The target was a histidine kinase from Pseudomonas, possibly a single domain of it.

Target sequence: MEPSRFANAMHLTTCAKEALVASGMQRVLIFMADRALSTLRVHQADGLPKDAAHLSLDVVNSTLLQRLLEKSAQVRLNPDNHAQFSALLPPILRRLFIGEHLLLRSLSCNGRVVMLIVADQGGGPFSETTVQAFGKTAQCIEKALHSFTNRSA

Starting binder sequence: GITFEEYKKNFEKELKKQVSFIDKDDKEEYRFYTDLLFDAQMLKAEEEGDEDLAKIIEKYYKEVKSQ

Co-folded model of the target and the binder:
């Protein structure tokens, strides 16, 4: 995923979704954050009911989302932590991503979180190779965001 | 009720379990999960109305963040 080739944000998020699916993800949501970091709106969805593509989340009622919007971070849910950490998610995300395995990754541009990725393999466990591929893909997307923002100046 | 020292011991035991998959050299990730565990336990204490536990959690959180 080459950072310098994207002409607009829609093209970037479409390529990001495709790269995440190619890395092994089966259910994907890509959210963009508003300027106030109070609302997350879906820009891309894959492997989910059609209603998911129009989802908007209010950050104030989800501690995990608040933490992810404070700084770029990656969170992995597994059976050991799911019972406690899933309570920190909005109910709609728990319903869309049924299962005990989930990856969440926030991405920054110029020190400010702008994107949140939520993805899984249908609820099943991740291999370590898949988690590494997800992380590398997310890093490439983050570099593309930075390059896109700086080029448009 | 649980004492502060019992809470600290239980918290560290639970944290080790929940971060067993993290690269031990990734201190940023470790701190992020530490914060999430505090958040989850505070949410539960507040939902149950356990004011004493909430105060204990806040005390330990401040201790950890000061270091």
């Amino acid at each position: 995923m080459e950072p310098s080739r994207f002409a607009n944000a829609m093209h970037l998020t479409t390529c990001a979704k495709e790269a995440l699916v190619a890395s092994g993800m089966q259910r994907v949501l890509i959210f963009m954050a508003d300027r106030a970091l109070s609302t997350l709106r879906v820009h891309q969805a894959d492997g989910l009911p059609k209603d998911a593509a129009h989802l908007s989340l209010d950050v104030v009622n989800s501690t995990l989302l608040q933490r992810l919007l404070e700084k770029s971070a990656q969170v992995r849910l597994n059976p050991d932590n799911h019972a406690q950490f899933s309570a920190l998610l909005p109910p709609i995300l728990r319903r869309l991503f049924i299962g005990e395995h989930l990856l969440l990754r926030s991405l920054s541009c110029n020190g400010r979180v702008v994107m949140l990725i939520v993805a899984d393999q249908g609820g099943g466990p991740f291999s370590e190779t898949t988690v590494q591929a997800f992380g590398k893909t997310a890093q490439c997307i983050e570099k593309a965001l930075h390059s896109f923002t700086n080029r448009s100046a | 009720g649980i004492t502060f020292e019992e809470y600290k011991k239980n918290f560290e035991k639970e944290l080790k379990k929940q971060v067993s998959f993290i690269d031990k050299d990734d201190k940023e990730e470790y701190r992020f999960y530490t914060d999430l565990l505090f958040d989850a336990q505070m949410l539960k204490a507040e939902e149950e109305g356990d004011e004493d536990l909430a105060k204990i959690i806040e005390k330990y959180y401040k201790e950890v963040k000061s270091q």

All structures and binding effects were predictions, drawn from computer-built interfaces rather than measured.

The first round combined Gln18→Met and Ala40→Leu in the binder. Gln18, in helix 1, lay against target Asn81, and Ala40, in helix 2, against target Gln84 and Leu88. The pair was predicted to be strongly detrimental to binding relative to the starting design and was discarded. No reliable complex emerged. Leucine may have been too large for the alanine site, but this round could not separate the two replacements.

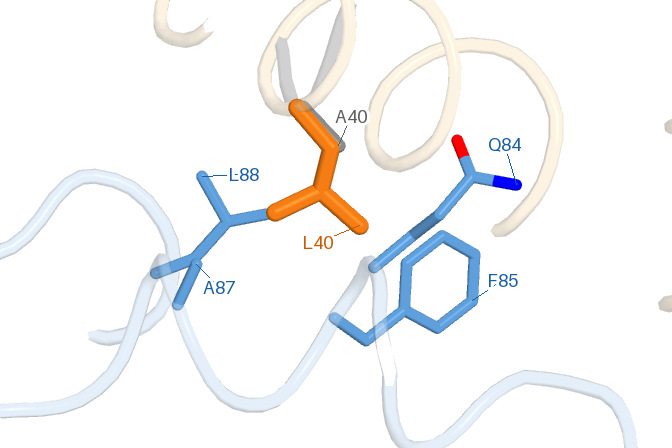
Ala40→Leu overlaid on the parent pose near target Gln84 and Leu88, with the old side chain gray, the new one orange and target residues blue. Dashes in these pictures mark polar contacts in a single prediction; the text goes by what most predictions agree on, which may be fewer bonds.

The next round made Lys59→Glu in binder helix 3, where the lysine had no persistent contact with the target. This left an about equally good binder in the prediction, and the parent sequence (the best design so far) was retained. Glutamate also made no lasting contact, so the charge reversal was probably too remote to matter.

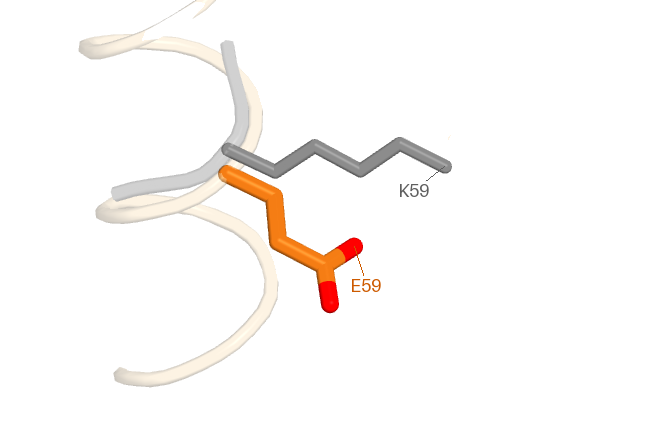
Lys59→Glu, with no target residue close enough to draw.

Leu36→Trp changed a helix 2 residue that sat against target Leu64, Val75 and Phe85. Predicted binding went down sharply, and leucine was kept. The variant had no dependable bound arrangement. Although tryptophan is hydrophobic, its rigid double ring was probably too big for the space among these side chains.

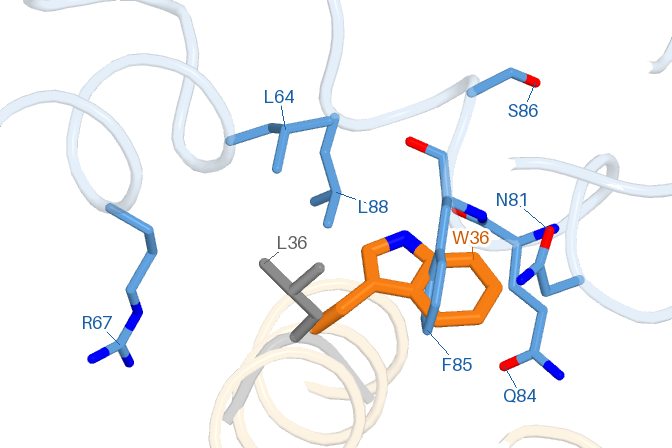
Leu36→Trp overlaid on the parent pose near target Leu64, Arg67, Phe85 and Leu88.

Leu36→His was then tried on the same nonpolar patch. Modelled binding dropped steeply, and the replacement was rejected. No convincing pose was found. Histidine would have buried polar ring nitrogens among hydrocarbon groups, so the two Leu36 variants suggested a site sensitive to both shape and polarity.

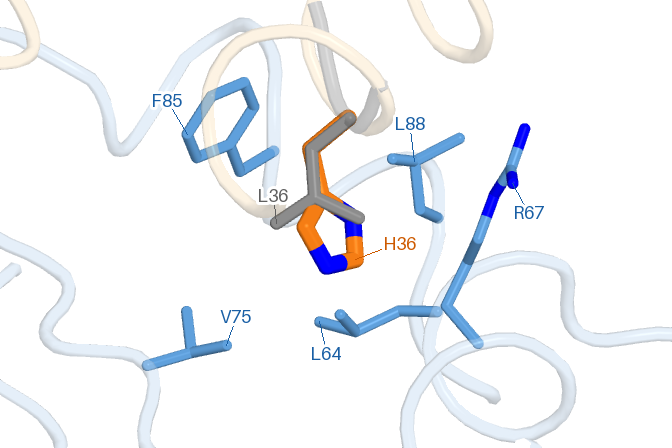
Leu36→His overlaid on the parent pose near target Leu64, Val75 and Phe85.

Glu29→Ala shortened a helix 2 residue that only grazed target Gln74. The replacement was predicted to benefit binding and entered the parent sequence. Alanine made no stable contact itself, but binder Gln18 gained a hydrogen bond to the backbone of target Asp80, and binder Phe32 reached target Leu64. Exchanging a poorly paired charge for a helix-favoring residue may have let the binder seat more closely.

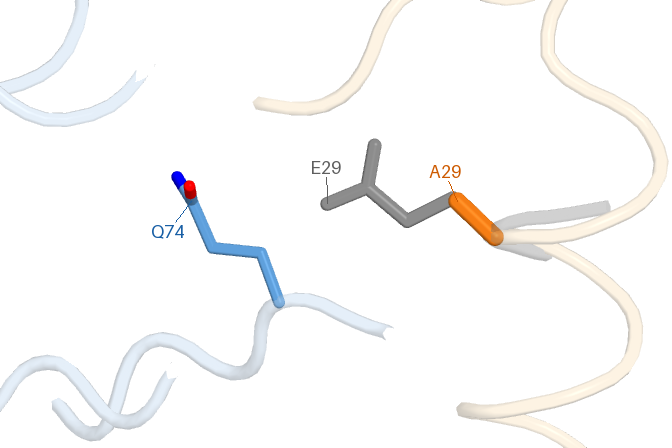
Glu29→Ala beside target Gln74.

Phe32→Leu removed a helix 2 ring that touched target Leu64, Arg67, Leu68, Ala73 and Val75. It left a stronger predicted binder and was carried forward. Leucine rested on Val75 alone, and the hydrogen bond from binder Gln18 to target Asp80 disappeared. These losses did not explain the gain, although the ring may have been a strained fit.

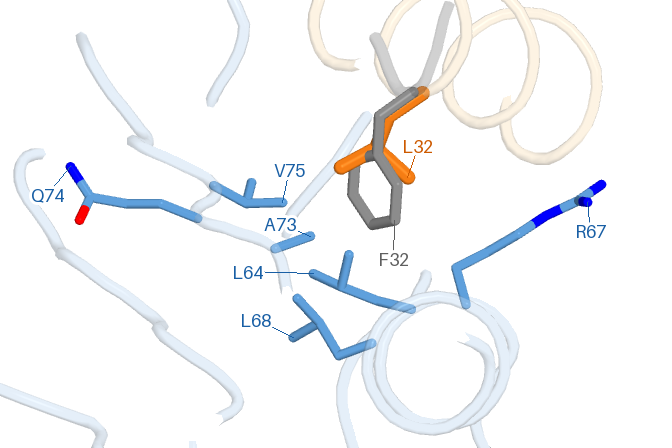
Phe32→Leu among target Leu64, Arg67, Leu68, Ala73 and Val75.

The following round made Gln18→Val, at a position that now contacted target Asn81 and Phe85. Computed binding went up, and valine joined the parent sequence. It kept both partners, while binder Leu37 gained contact with target Gln84 and binder Glu14 lost its hydrogen bond to that residue. A compact nonpolar group probably suited the Phe85 ring better than a flexible amide.

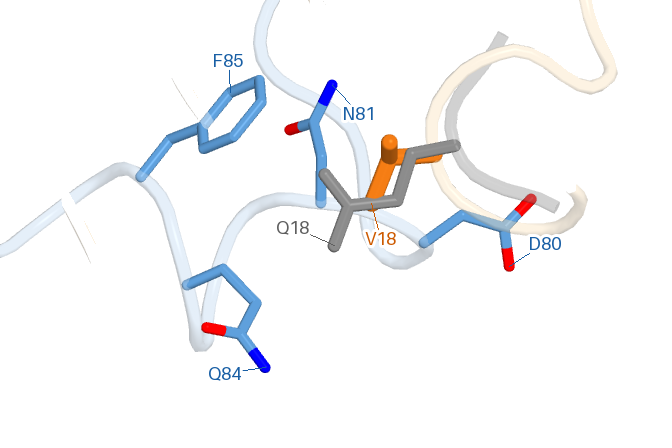
Gln18→Val near target Asn81 and Phe85.

Asp25→Gly was tried in the binder loop between helices 1 and 2, where aspartate had no regular target partner. Modelled binding held about steady, and the parent sequence was unchanged. Glycine likewise stayed clear of the target, and this version of the loop apparently tolerated the added flexibility.

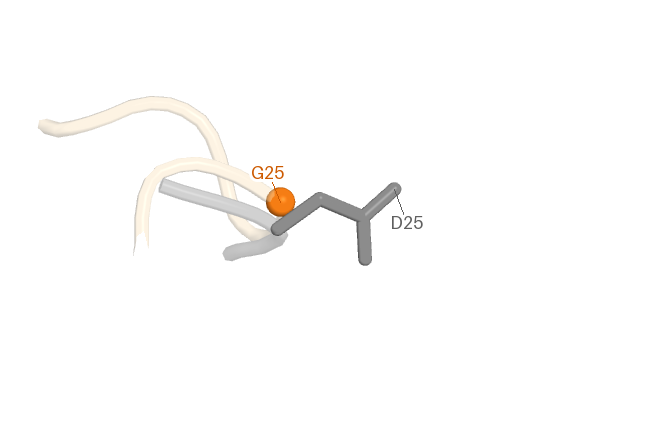
Asp25→Gly, with no target residue within drawing range.

Val18→Asn placed a short amide where valine met target Asn81 and Phe85. It was predicted to be detrimental relative to the parent sequence and was not adopted. Asparagine touched the same residues. Binder Phe21 gained contact with target Asn78, while binder Leu32 lost a contact with target Arg67 seen in the parent model. With both amides ranking below valine, position 18 appeared to prefer a nonpolar side chain.

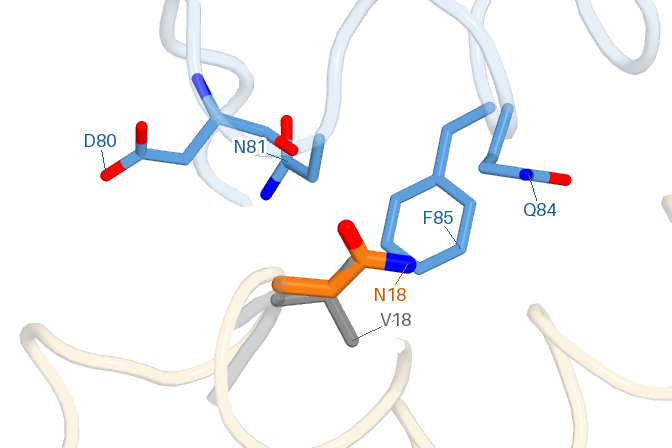
Val18→Asn near target Asn81 and Phe85.

Asp35→Asn and Ala40→Pro were introduced together in helix 2. Asp35 formed a salt bridge with target Arg67, and Ala40 abutted target Gln84 and Leu88. The pair left a much weaker predicted binder and was set aside. The model settled on no trustworthy complex. Asparagine removed the charge that paired with Arg67 and proline tends to break helices, so either could have been responsible.

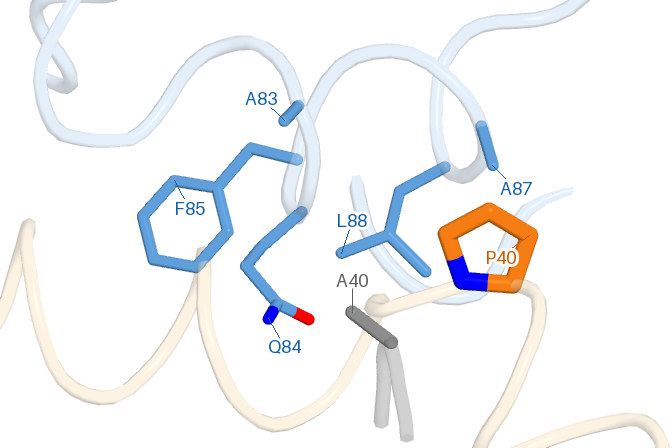
Ala40→Pro overlaid on the parent pose near target Gln84, Ala87 and Leu88.

Phe21→Pro altered a loop residue that leaned on target Arg76. Predicted binding stayed about where it was, so the parent sequence stood. Proline only brushed target Asn78, but binder Ser20 took up contact with Arg76. The binder's Val18 backbone hydrogen-bonded to target Asn81, and its Glu14 to target Gln84, while binder Leu37 lost contact with target Gln84 and Phe85. Gains and losses seemed to cancel.

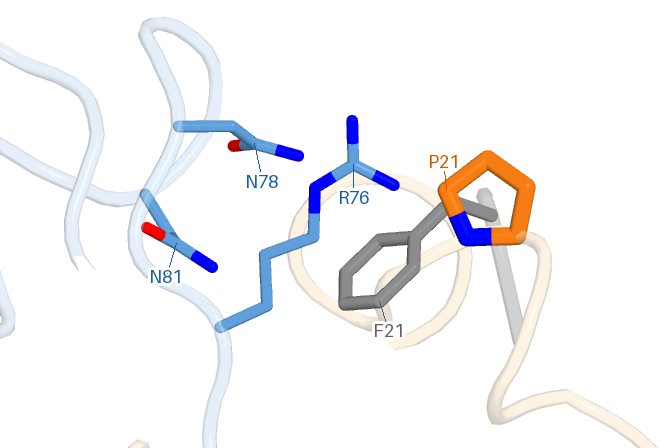
Phe21→Pro near target Arg76, Asn78 and Asn81.

Phe21→Pro was next tried with Leu37→Lys. In the parent sequence, Phe21 touched target Arg76, and Leu37, in helix 2, touched target Gln84 and Phe85. Modelled binding rose, and both replacements were carried forward. Lys37 hydrogen-bonded to Gln84, and Pro21 lay against target Arg76 and Asn78. Binder Ser20 gained a hydrogen bond to Asn78, as did the binder's Val18 backbone to target Asn81. Since proline alone had been neutral, lysine probably made the difference by giving Gln84 a polar partner, though it may have needed the altered loop to do so.

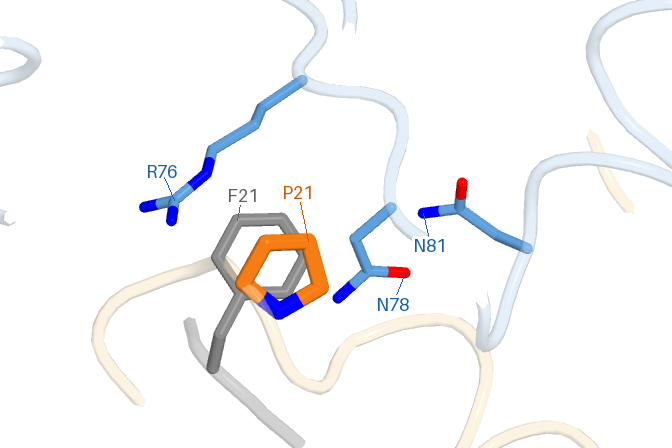
Phe21→Pro, made alongside Leu37→Lys, near target Arg76, Asn78 and Asn81.

Ala40→Leu was then made alone, enlarging the side chain that faced target Gln84 and Leu88. It was predicted to be highly detrimental to binding, and alanine remained. No credible pose was obtained. Leucine was thus sufficient to disrupt the modelled interface, probably because helix 2 passed too close to the target here to admit it.

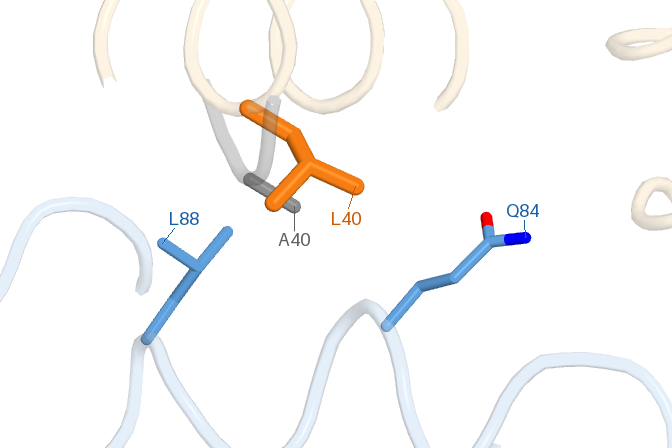
Ala40→Leu beside target Gln84 and Leu88.

Another round paired Tyr33→Trp with Tyr61→Glu. Tyr33, in helix 2, lay on target Val75 and Phe85 and hydrogen-bonded to the backbone of target Arg76, whereas Tyr61, in helix 3, only skimmed target Arg67. The combination left a far weaker binder in the prediction and was dropped. Its placement on the target was uncertain. Tryptophan lacked the tyrosine hydroxyl and added bulk, but its effect could not be distinguished from that of glutamate.

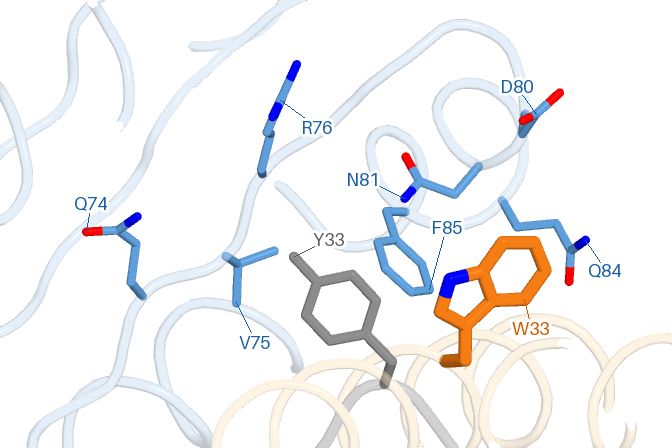
Tyr33→Trp overlaid on the parent pose near target Val75, Arg76 and Phe85.

Asp35→Ser and Asp39→Glu changed the helix 2 aspartates that formed salt bridges with target Arg67; Asp39 also touched target Thr63 and Leu88. Computed binding went down greatly, and both aspartates were retained. The variant gave no well-defined complex. Serine removed one charge and glutamate extended the reach of the other, which together may have spoiled the pairing with Arg67.

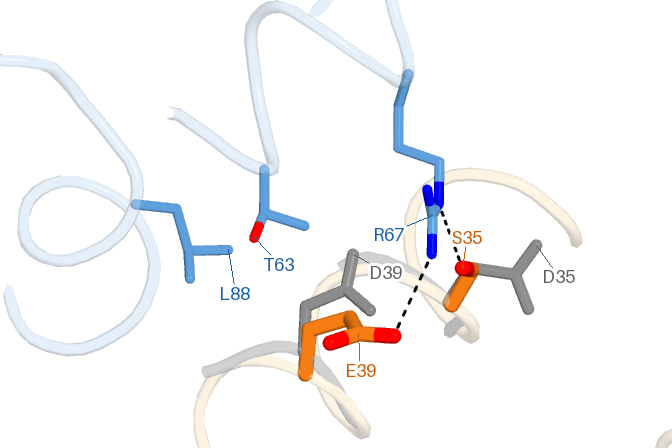
Asp35→Ser and Asp39→Glu near target Thr63, Arg67 and Leu88.

Leu32→Ile was tried where leucine rested on target Val75. Modelled binding dropped markedly, and leucine stayed. Isoleucine touched target Arg67 and Ala73 as well as Val75, so lost contacts were not the explanation. Its branch next to the backbone may have fitted the helix or the target poorly. As with phenylalanine here, broader contact did not bring better predicted binding.

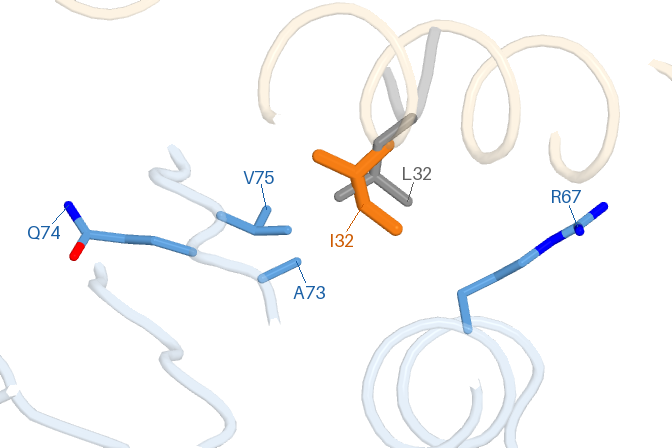
Leu32→Ile near target Arg67, Ala73 and Val75.

Tyr61→Glu was made by itself, at the helix 3 position with only a glancing contact to target Arg67. It was predicted to be severely detrimental relative to the parent sequence and was rejected. No reliable pose resulted, which so slight a contact could not readily explain. Tyrosine may have supported the binder's own fold, or glutamate may have repelled nearby acidic groups. This replacement could therefore have accounted for the earlier result with Tyr33→Trp.

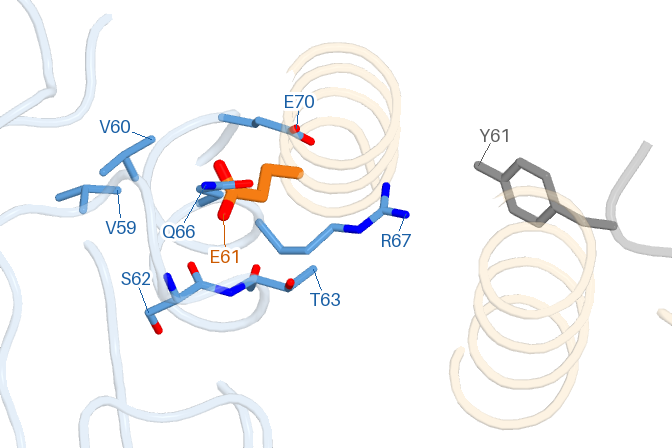
Tyr61→Glu overlaid on the parent pose near target Thr63, Gln66, Arg67 and Glu70.

Asp25→Gly was revisited in the parent sequence that now carried Pro21 and Lys37, with Asp25 still lacking a lasting target contact. It left a much weaker predicted binder and was not kept. Glycine made no stable contact either, but binder Ser20 lost its hydrogen bonds to target Asn78 and Asp80, and binder Lys17 moved off Asp80. The loop now carried more of the interface, so flexibility that had been harmless before probably became costly.

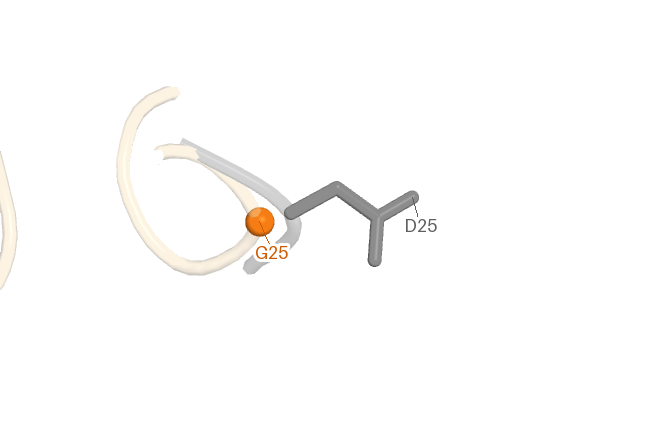
Asp25→Gly in the Pro21 and Lys37 background, with no target residue near enough to show.

Glu14→Ala was combined with Ala40→Pro. Glu14, in helix 1, by then made only marginal contact with target Gln84, while Ala40 sat against target Gln84 and Leu88. Predicted binding went far down, and the parent sequence was retained. No dependable complex was produced. Distortion of helix 2 was the more plausible cause, since both proline-40 variants behaved alike, but neither replacement was tested alone.

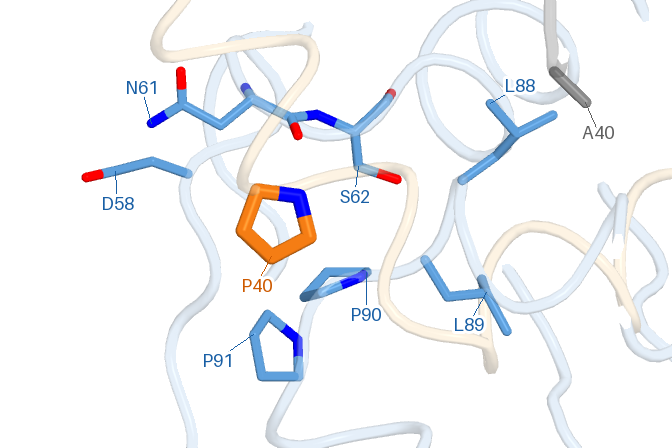
Ala40→Pro overlaid on the parent pose, with target Asn61, Ser62, Leu88 and Pro90 among the residues drawn.

The best design overall carried Gln18→Val, Phe21→Pro, Glu29→Ala, Phe32→Leu and Leu37→Lys. It was predicted to bind far better than the starting design, and its interface was modelled with confidence.

Final binder sequence: GITFEEYKKNFEKELKKVVSPIDKDDKEAYRLYTDLKFDAQMLKAEEEGDEDLAKIIEKYYKEVKSQ

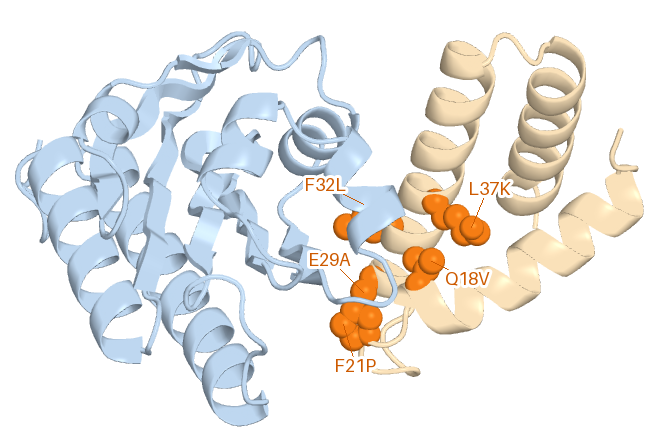
The final complex, with the target pale blue, the binder pale orange and side chains that differ from the start as orange spheres.

The predictions favored a binder whose helix 2 covered the target's nonpolar patch with closely fitted side chains. Binder Leu36 lay on target Leu64, Val75, Phe85 and Leu88, and leucine was preferred at position 32 against target Val75. Binder Tyr33 combined ring packing with a hydrogen bond to the target Arg76 backbone. A small alanine at position 40 suited target Gln84 and Leu88, with binder Leu43 resting on target Ala87.

Around this core, the favored design paired binder Asp35 and Asp39 with target Arg67, binder Glu28 with target Lys71, and binder Lys37 with target Gln84, although none of these was varied alone. It also had a compact nonpolar Val18 beside target Phe85, alanine rather than glutamate at 29, and a Ser20–Pro21 loop against target Arg76, Asn78 and Asp80. The predictions disfavored large or polar rings at binder position 36, added bulk at 40, phenylalanine or isoleucine at 32, amides at 18 and, less certainly, proline within helix 2. They also favored keeping binder Tyr61 and, with the final loop, Asp25, even though these residues made little or no contact with the target.